Interviewer: What is the target, and where does the binder sit?

Designer: It is a bacteriocin immunity protein from Leuconostoc lactis. A 67-residue minibinder lays its second and third helices against a largely helical site. All structures and binding effects here are computed, with no experimental test behind them.

Interviewer: The target sequence is: MAKTKKDLLTVLAQLSLNPAEQVVVDRAIERLKTTHDNETVVLGSLESGFRRLALEQKLSEQGLAFFTELQKPDFARDNGIMWSMWLSNIH

The starting binder is: SNMFSAGEVAGMPPAARRFYKGLQRLARRIARLIRRKYGANSPKAIRMVRDLMRRTKKIFLDAVAEW

Predicted complex (target, then binder):
């Protein structure tokens, strides 16, 4: 799990996503900023959104990398977050 | 590396097989980037690729169970 809402927002802002993925992520960012939803609820909605994108075959490389990080019991583990941001930066 | 054996893939319904093949291709592209970054024989690259494939397999299974 991410250490703080600030850490999660930072990760989401750094992803290099396609338009379909960006819709899911933008919704999550809005909820973190405006609705006082806790991080766990937002992470659940991200997981559900990315699962739907997977079924629709709309995932990018960065999207799948991010989605695999969401599957970890502790999403905030350093290597996991770094790996996703790393892929966004090296494309 | 493959998420499923050839026999397991052969047993999938056509729609599930198409979804699997797309997801496997994408995961293999990520694995190639990992190996290039860290070296194919590095313990870190091997662990990262194994973890990637395992989690991608979970994504596949969870997705097909949802329908």

What does L23->V + R55->Y do to the binder?

Designer: It is expected to hurt badly. Binder L23 only grazes target L64, but R55 lies against target T68, Q71 and K72 and hydrogen-bonds to Q71's backbone. The variant has no reliable pose, so its contacts are unknown.

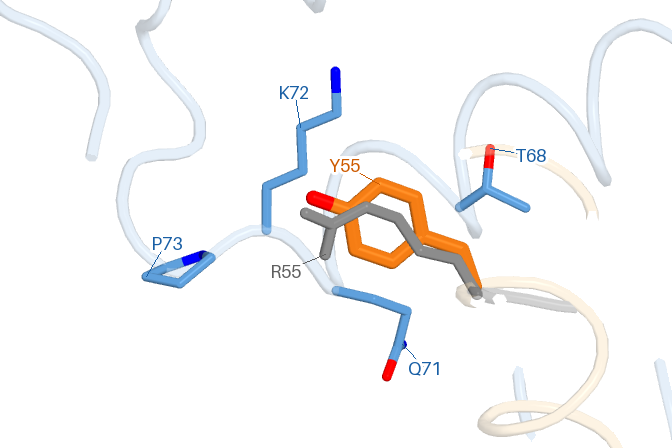
R55->Y on the earlier pose, with the old side chain gray, the new orange, and target T68, Q71 and K72 blue. Each close-up shows one of several predicted models, with close polar atoms joined by dashes; some don't hold up in repeat predictions, and the text doesn't count them.

Interviewer: And G22->F + R29->K?

Designer: This is expected to help greatly, and becomes the current lead. On helix 2, glycine makes no steady contact, whereas phenylalanine reaches target loop residues Q57 and L59, plausibly burying more surface. Lysine keeps arginine's salt bridge to target E61. Neither mutation is tested alone.

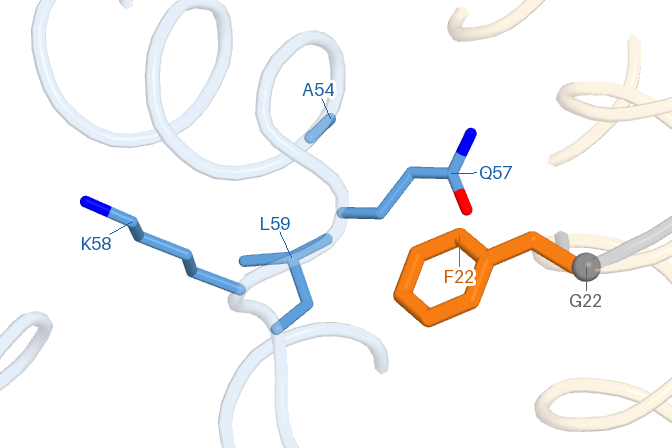
G22->F beside target Q57 and L59.

Interviewer: What about F22->S + L26->W?

Designer: The pair is expected to hurt severely, leaving no dependable pose. Serine removes the new ring, and tryptophan may be too bulky where leucine fits against target L59, S60, E61 and L64.

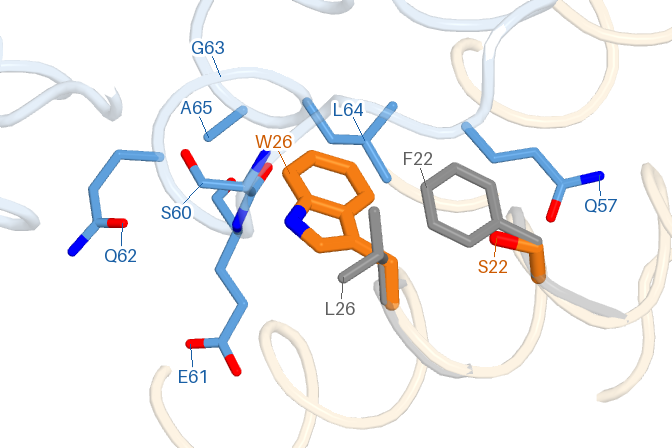
F22->S + L26->W on the earlier pose, near target Q57, E61 and L64.

Interviewer: And F22->T + L26->F?

Designer: That too is expected to hurt greatly. The same contacts are at stake, and the binder's placement becomes uncertain. Even a smaller ring may fit leucine's space poorly.

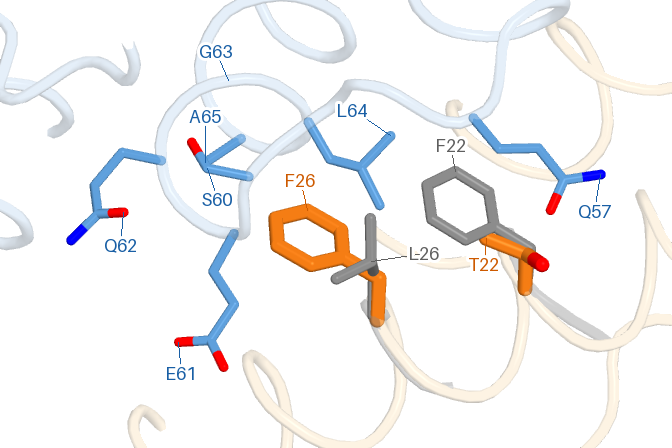
F22->T + L26->F on the earlier pose, near target Q57, E61 and L64.

Interviewer: How does K44->Y + I59->R fare on helix 3?

Designer: It is expected to hurt sharply, with no trustworthy pose. Binder K44 has no steady contact, while I59 nestles against target F67, T68 and Q71. Burying a charge there is probably costly.

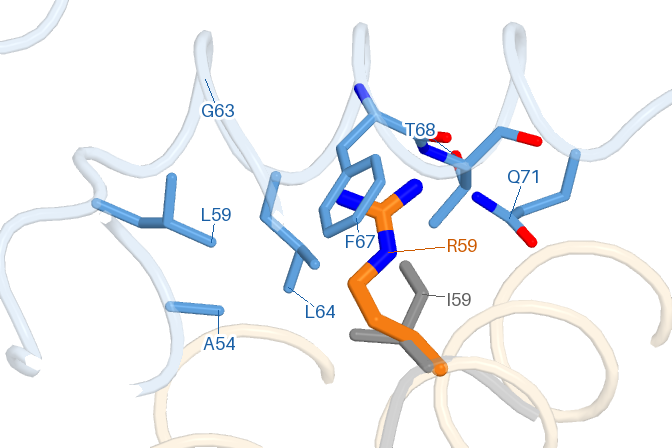
I59->R on the earlier pose, near target F67, T68 and Q71.

Interviewer: What of I34->W + K37->G?

Designer: They are expected to hurt heavily. Binder I34 and K37 rest on target W83 and W86, respectively, and the variant cannot be placed reliably. Tryptophan might crowd that patch, and glycine might loosen helix 2.

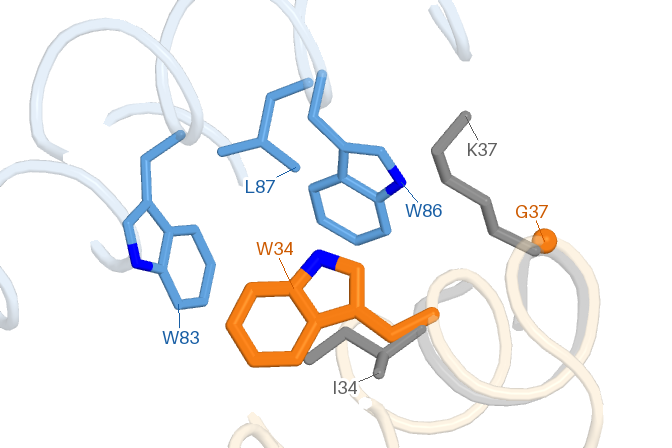
I34->W + K37->G on the earlier pose, near target W83 and W86.

Interviewer: And K29->E + D51->L?

Designer: This round is expected to hurt badly, and its pose is unresolved. Binder K29 forms a salt bridge with target E61, which glutamate would probably repel. Binder D51 only brushes target K72, though its replacement could contribute.

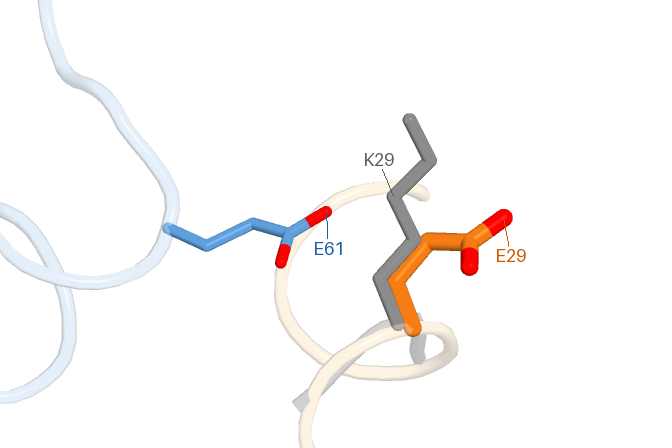
K29->E on the earlier pose, beside target E61.

Interviewer: What happens with L23->R + K58->L?

Designer: It is expected to hurt greatly, with no clear pose. Binder L23 just skims target L59 and L64, as K58 does Q71. Such light contacts do not explain the loss.

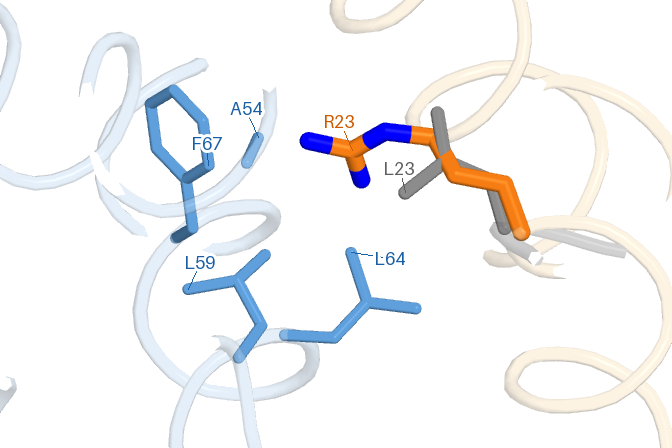
L23->R on the earlier pose, near target L59 and L64.

Interviewer: How about R55->D + I59->L?

Designer: Together they are expected to hurt severely, and no reliable arrangement emerges. Aspartate may lack arginine's reach to target T68 and K72. Leucine branches differently from isoleucine, which could matter against target F67, T68 and Q71.

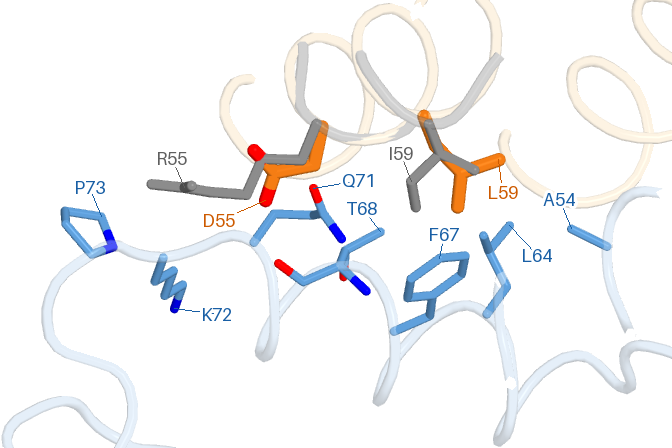
R55->D + I59->L on the earlier pose, near target F67, T68, Q71 and K72.

Interviewer: And F22->M + L52->H?

Designer: That combination is expected to hurt a great deal. Binder F22 covers target Q57 and L59, while L52 lightly touches target T68. Without a dependable new pose, the cause stays unclear.

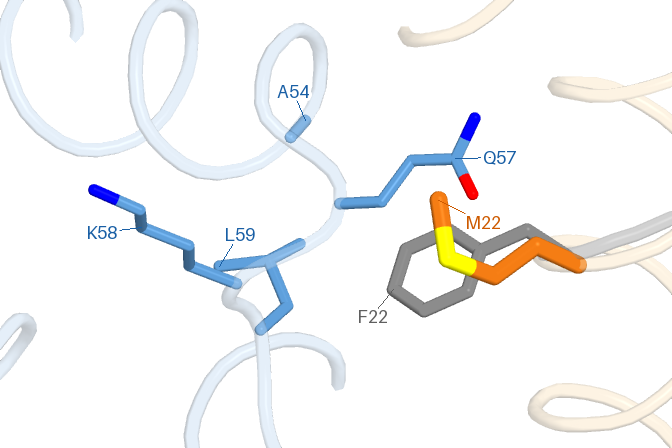
F22->M on the earlier pose, near target Q57 and L59.

Interviewer: What does A27->L + I59->W do?

Designer: It is expected to hurt sharply, leaving the placement uncertain. Both mutations add bulk, one where alanine grazes target L64, the other where isoleucine meets target F67, T68 and Q71. Crowding is plausible.

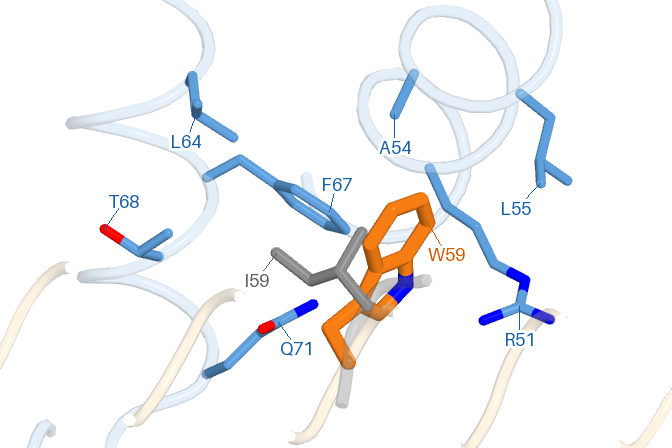
I59->W near target F67, T68 and Q71.

Interviewer: And F19->I + L33->K?

Designer: These are expected to help, and both join the current lead. On helix 2, position 19 shifts from target A54 and L55 to L55 and Q57. Lysine keeps leucine's contacts with target W86 and I90, drops H91 and adds a salt bridge to E61. Its greasy stem and charged tip seem suited to this mixed surface, though the credit cannot be separated. Elsewhere, binder L52 settles against target T68, and binder D62 approaches the like-charged target E47.

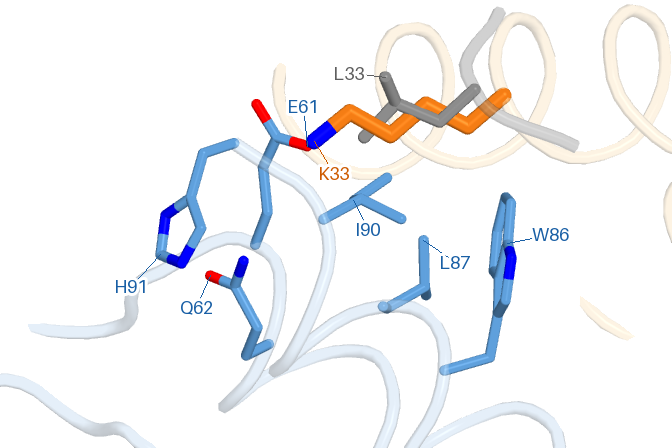
L33->K near target E61, W86 and I90.

Interviewer: What about I30->A + D51->E?

Designer: The pair is expected to hurt. Alanine loses isoleucine's contacts with target E61, L64 and A65. Glutamate keeps aspartate's charge but loses the salt bridge it now makes with target K72.

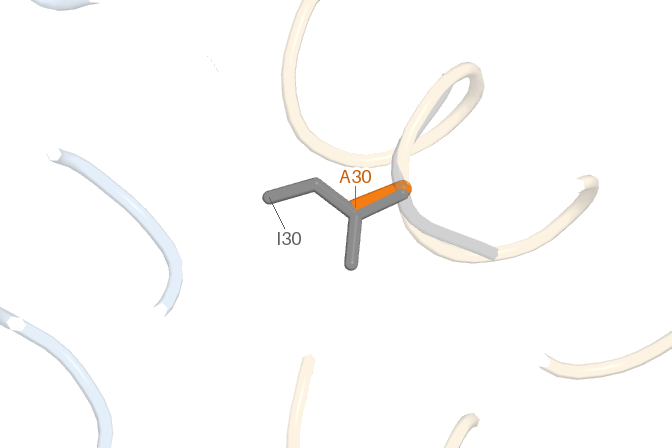
I30->A, with the old binder laid onto the new pose.

Interviewer: And R18->K + F22->N?

Designer: Little change is expected, so the current lead stays. Asparagine keeps target Q57 but loses L59, while lysine meets Q57 more fully than arginine does. One may offset the other, and the ring is apparently dispensable in this setting.

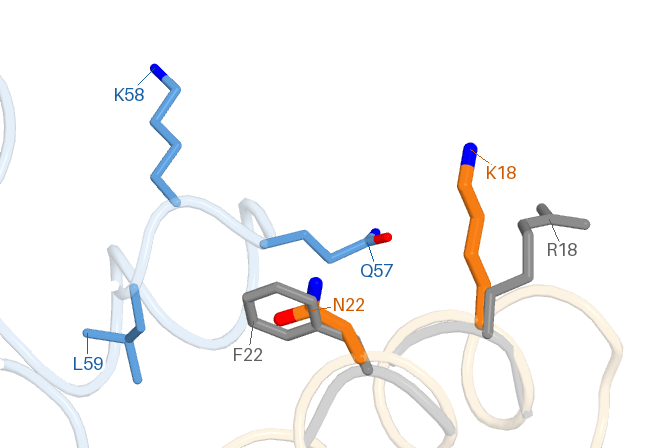
R18->K + F22->N near target Q57 and L59.

Interviewer: How does R18->L + K29->H fare?

Designer: It is expected to hurt badly, with no trustworthy pose. Binder R18 only brushes target Q57, and K29 now rests on target E61 without a salt bridge. Losing positive charge near E61 may still matter.

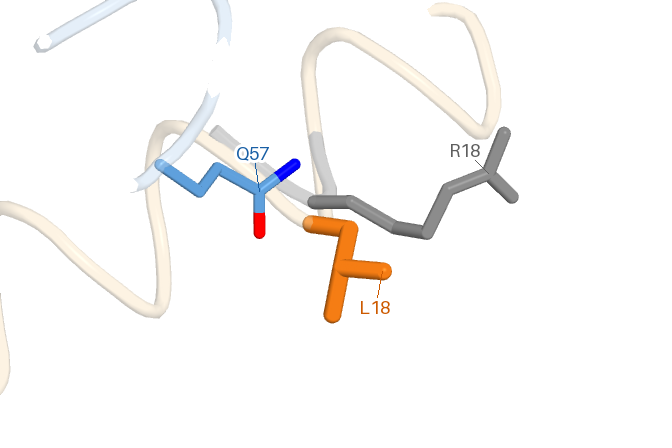
R18->L on the earlier pose, beside target Q57.

Interviewer: What of K37->S + E66->I?

Designer: They are expected neither to help nor to hurt, and are not kept. Serine still touches target W86. Isoleucine gives up glutamate's salt bridge and only grazes target R51. Binder L52 and W67 lose their contacts, but binder D62 is no longer near target E47, perhaps compensating.

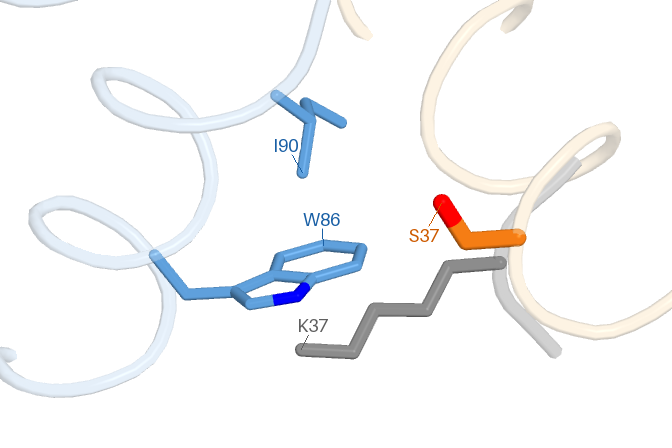
K37->S near target W86 and I90.

Interviewer: And L26->Y + I34->M?

Designer: This is expected to hurt greatly. The binder adopts a different pose, with tyrosine meeting target A54, Q57 and L64 and hydrogen-bonding to L59's backbone. Leucine's contacts with target S60 and E61 disappear, and methionine misses target W83. A new hydrogen bond apparently cannot make up for the displaced packing.

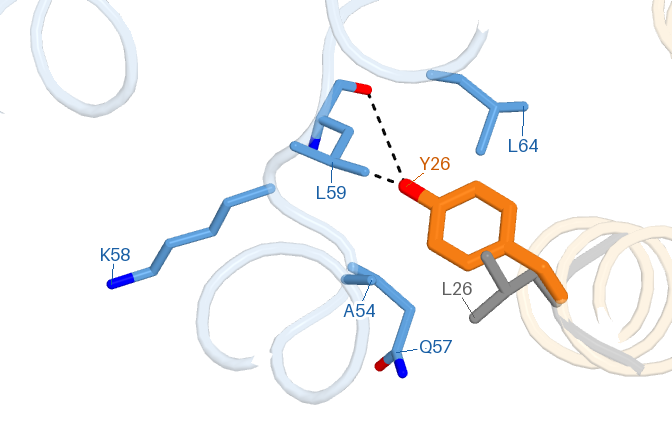
L26->Y near target A54, Q57, L59 and L64, with the old binder laid onto the new pose.

Interviewer: What about I30->A + E66->Q?

Designer: It is expected to hurt. Alanine loses target L64 and A65 and barely reaches E61. Glutamine touches target R51 without the salt bridge, and binder R55 loses its hold on target Q71. Both rounds containing I30->A fare worse, suggesting that isoleucine's bulk matters.

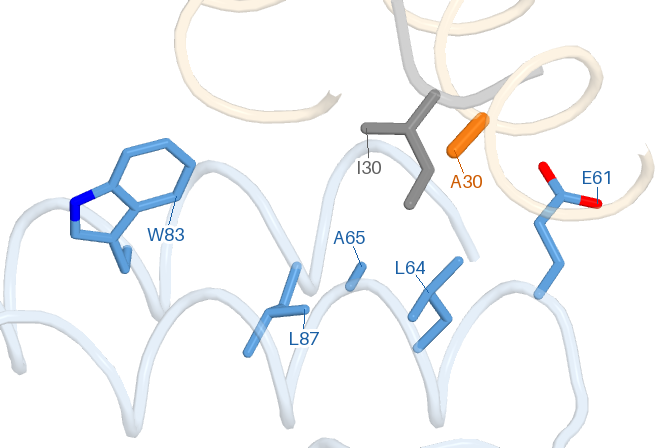
I30->A near target E61, L64 and A65.

Interviewer: Which design ranks best overall?

Designer: The one carrying F19->I + G22->F + R29->K + L33->K, predicted to bind far better than the start.

Its sequence is: SNMFSAGEVAGMPPAARRIYKFLQRLARKIARKIRRKYGANSPKAIRMVRDLMRRTKKIFLDAVAEW

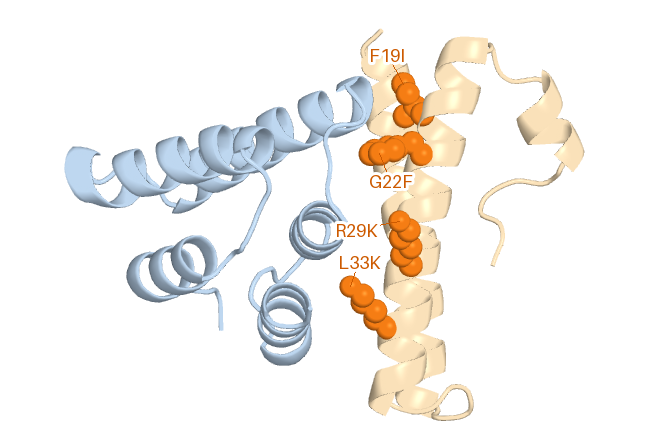
The final complex, with the target pale blue, the binder pale orange and side chains differing from the start as orange spheres.

Interviewer: What does this target want from a binder?

Designer: The predictions favor closely fitted aliphatic side chains at the center: binder L26 and I30 around target L64, and binder I59 against target F67, T68 and Q71. They also favor lysines at binder positions 29 and 33 near target E61, and arginine at 55 reaching target Q71's backbone. At the edges, binder I19 and F22 meet target Q57 and its neighbors, and binder I34 meets target W83. Binder positions 22, 37 and 66 show some latitude.

Because the mutations come in pairs, each preference is an inference. Still, the predictions argue against aromatic rings at binder position 26, alanine at 30, losing the positive charge at 29 or 55, and changing the shape or charge of I59.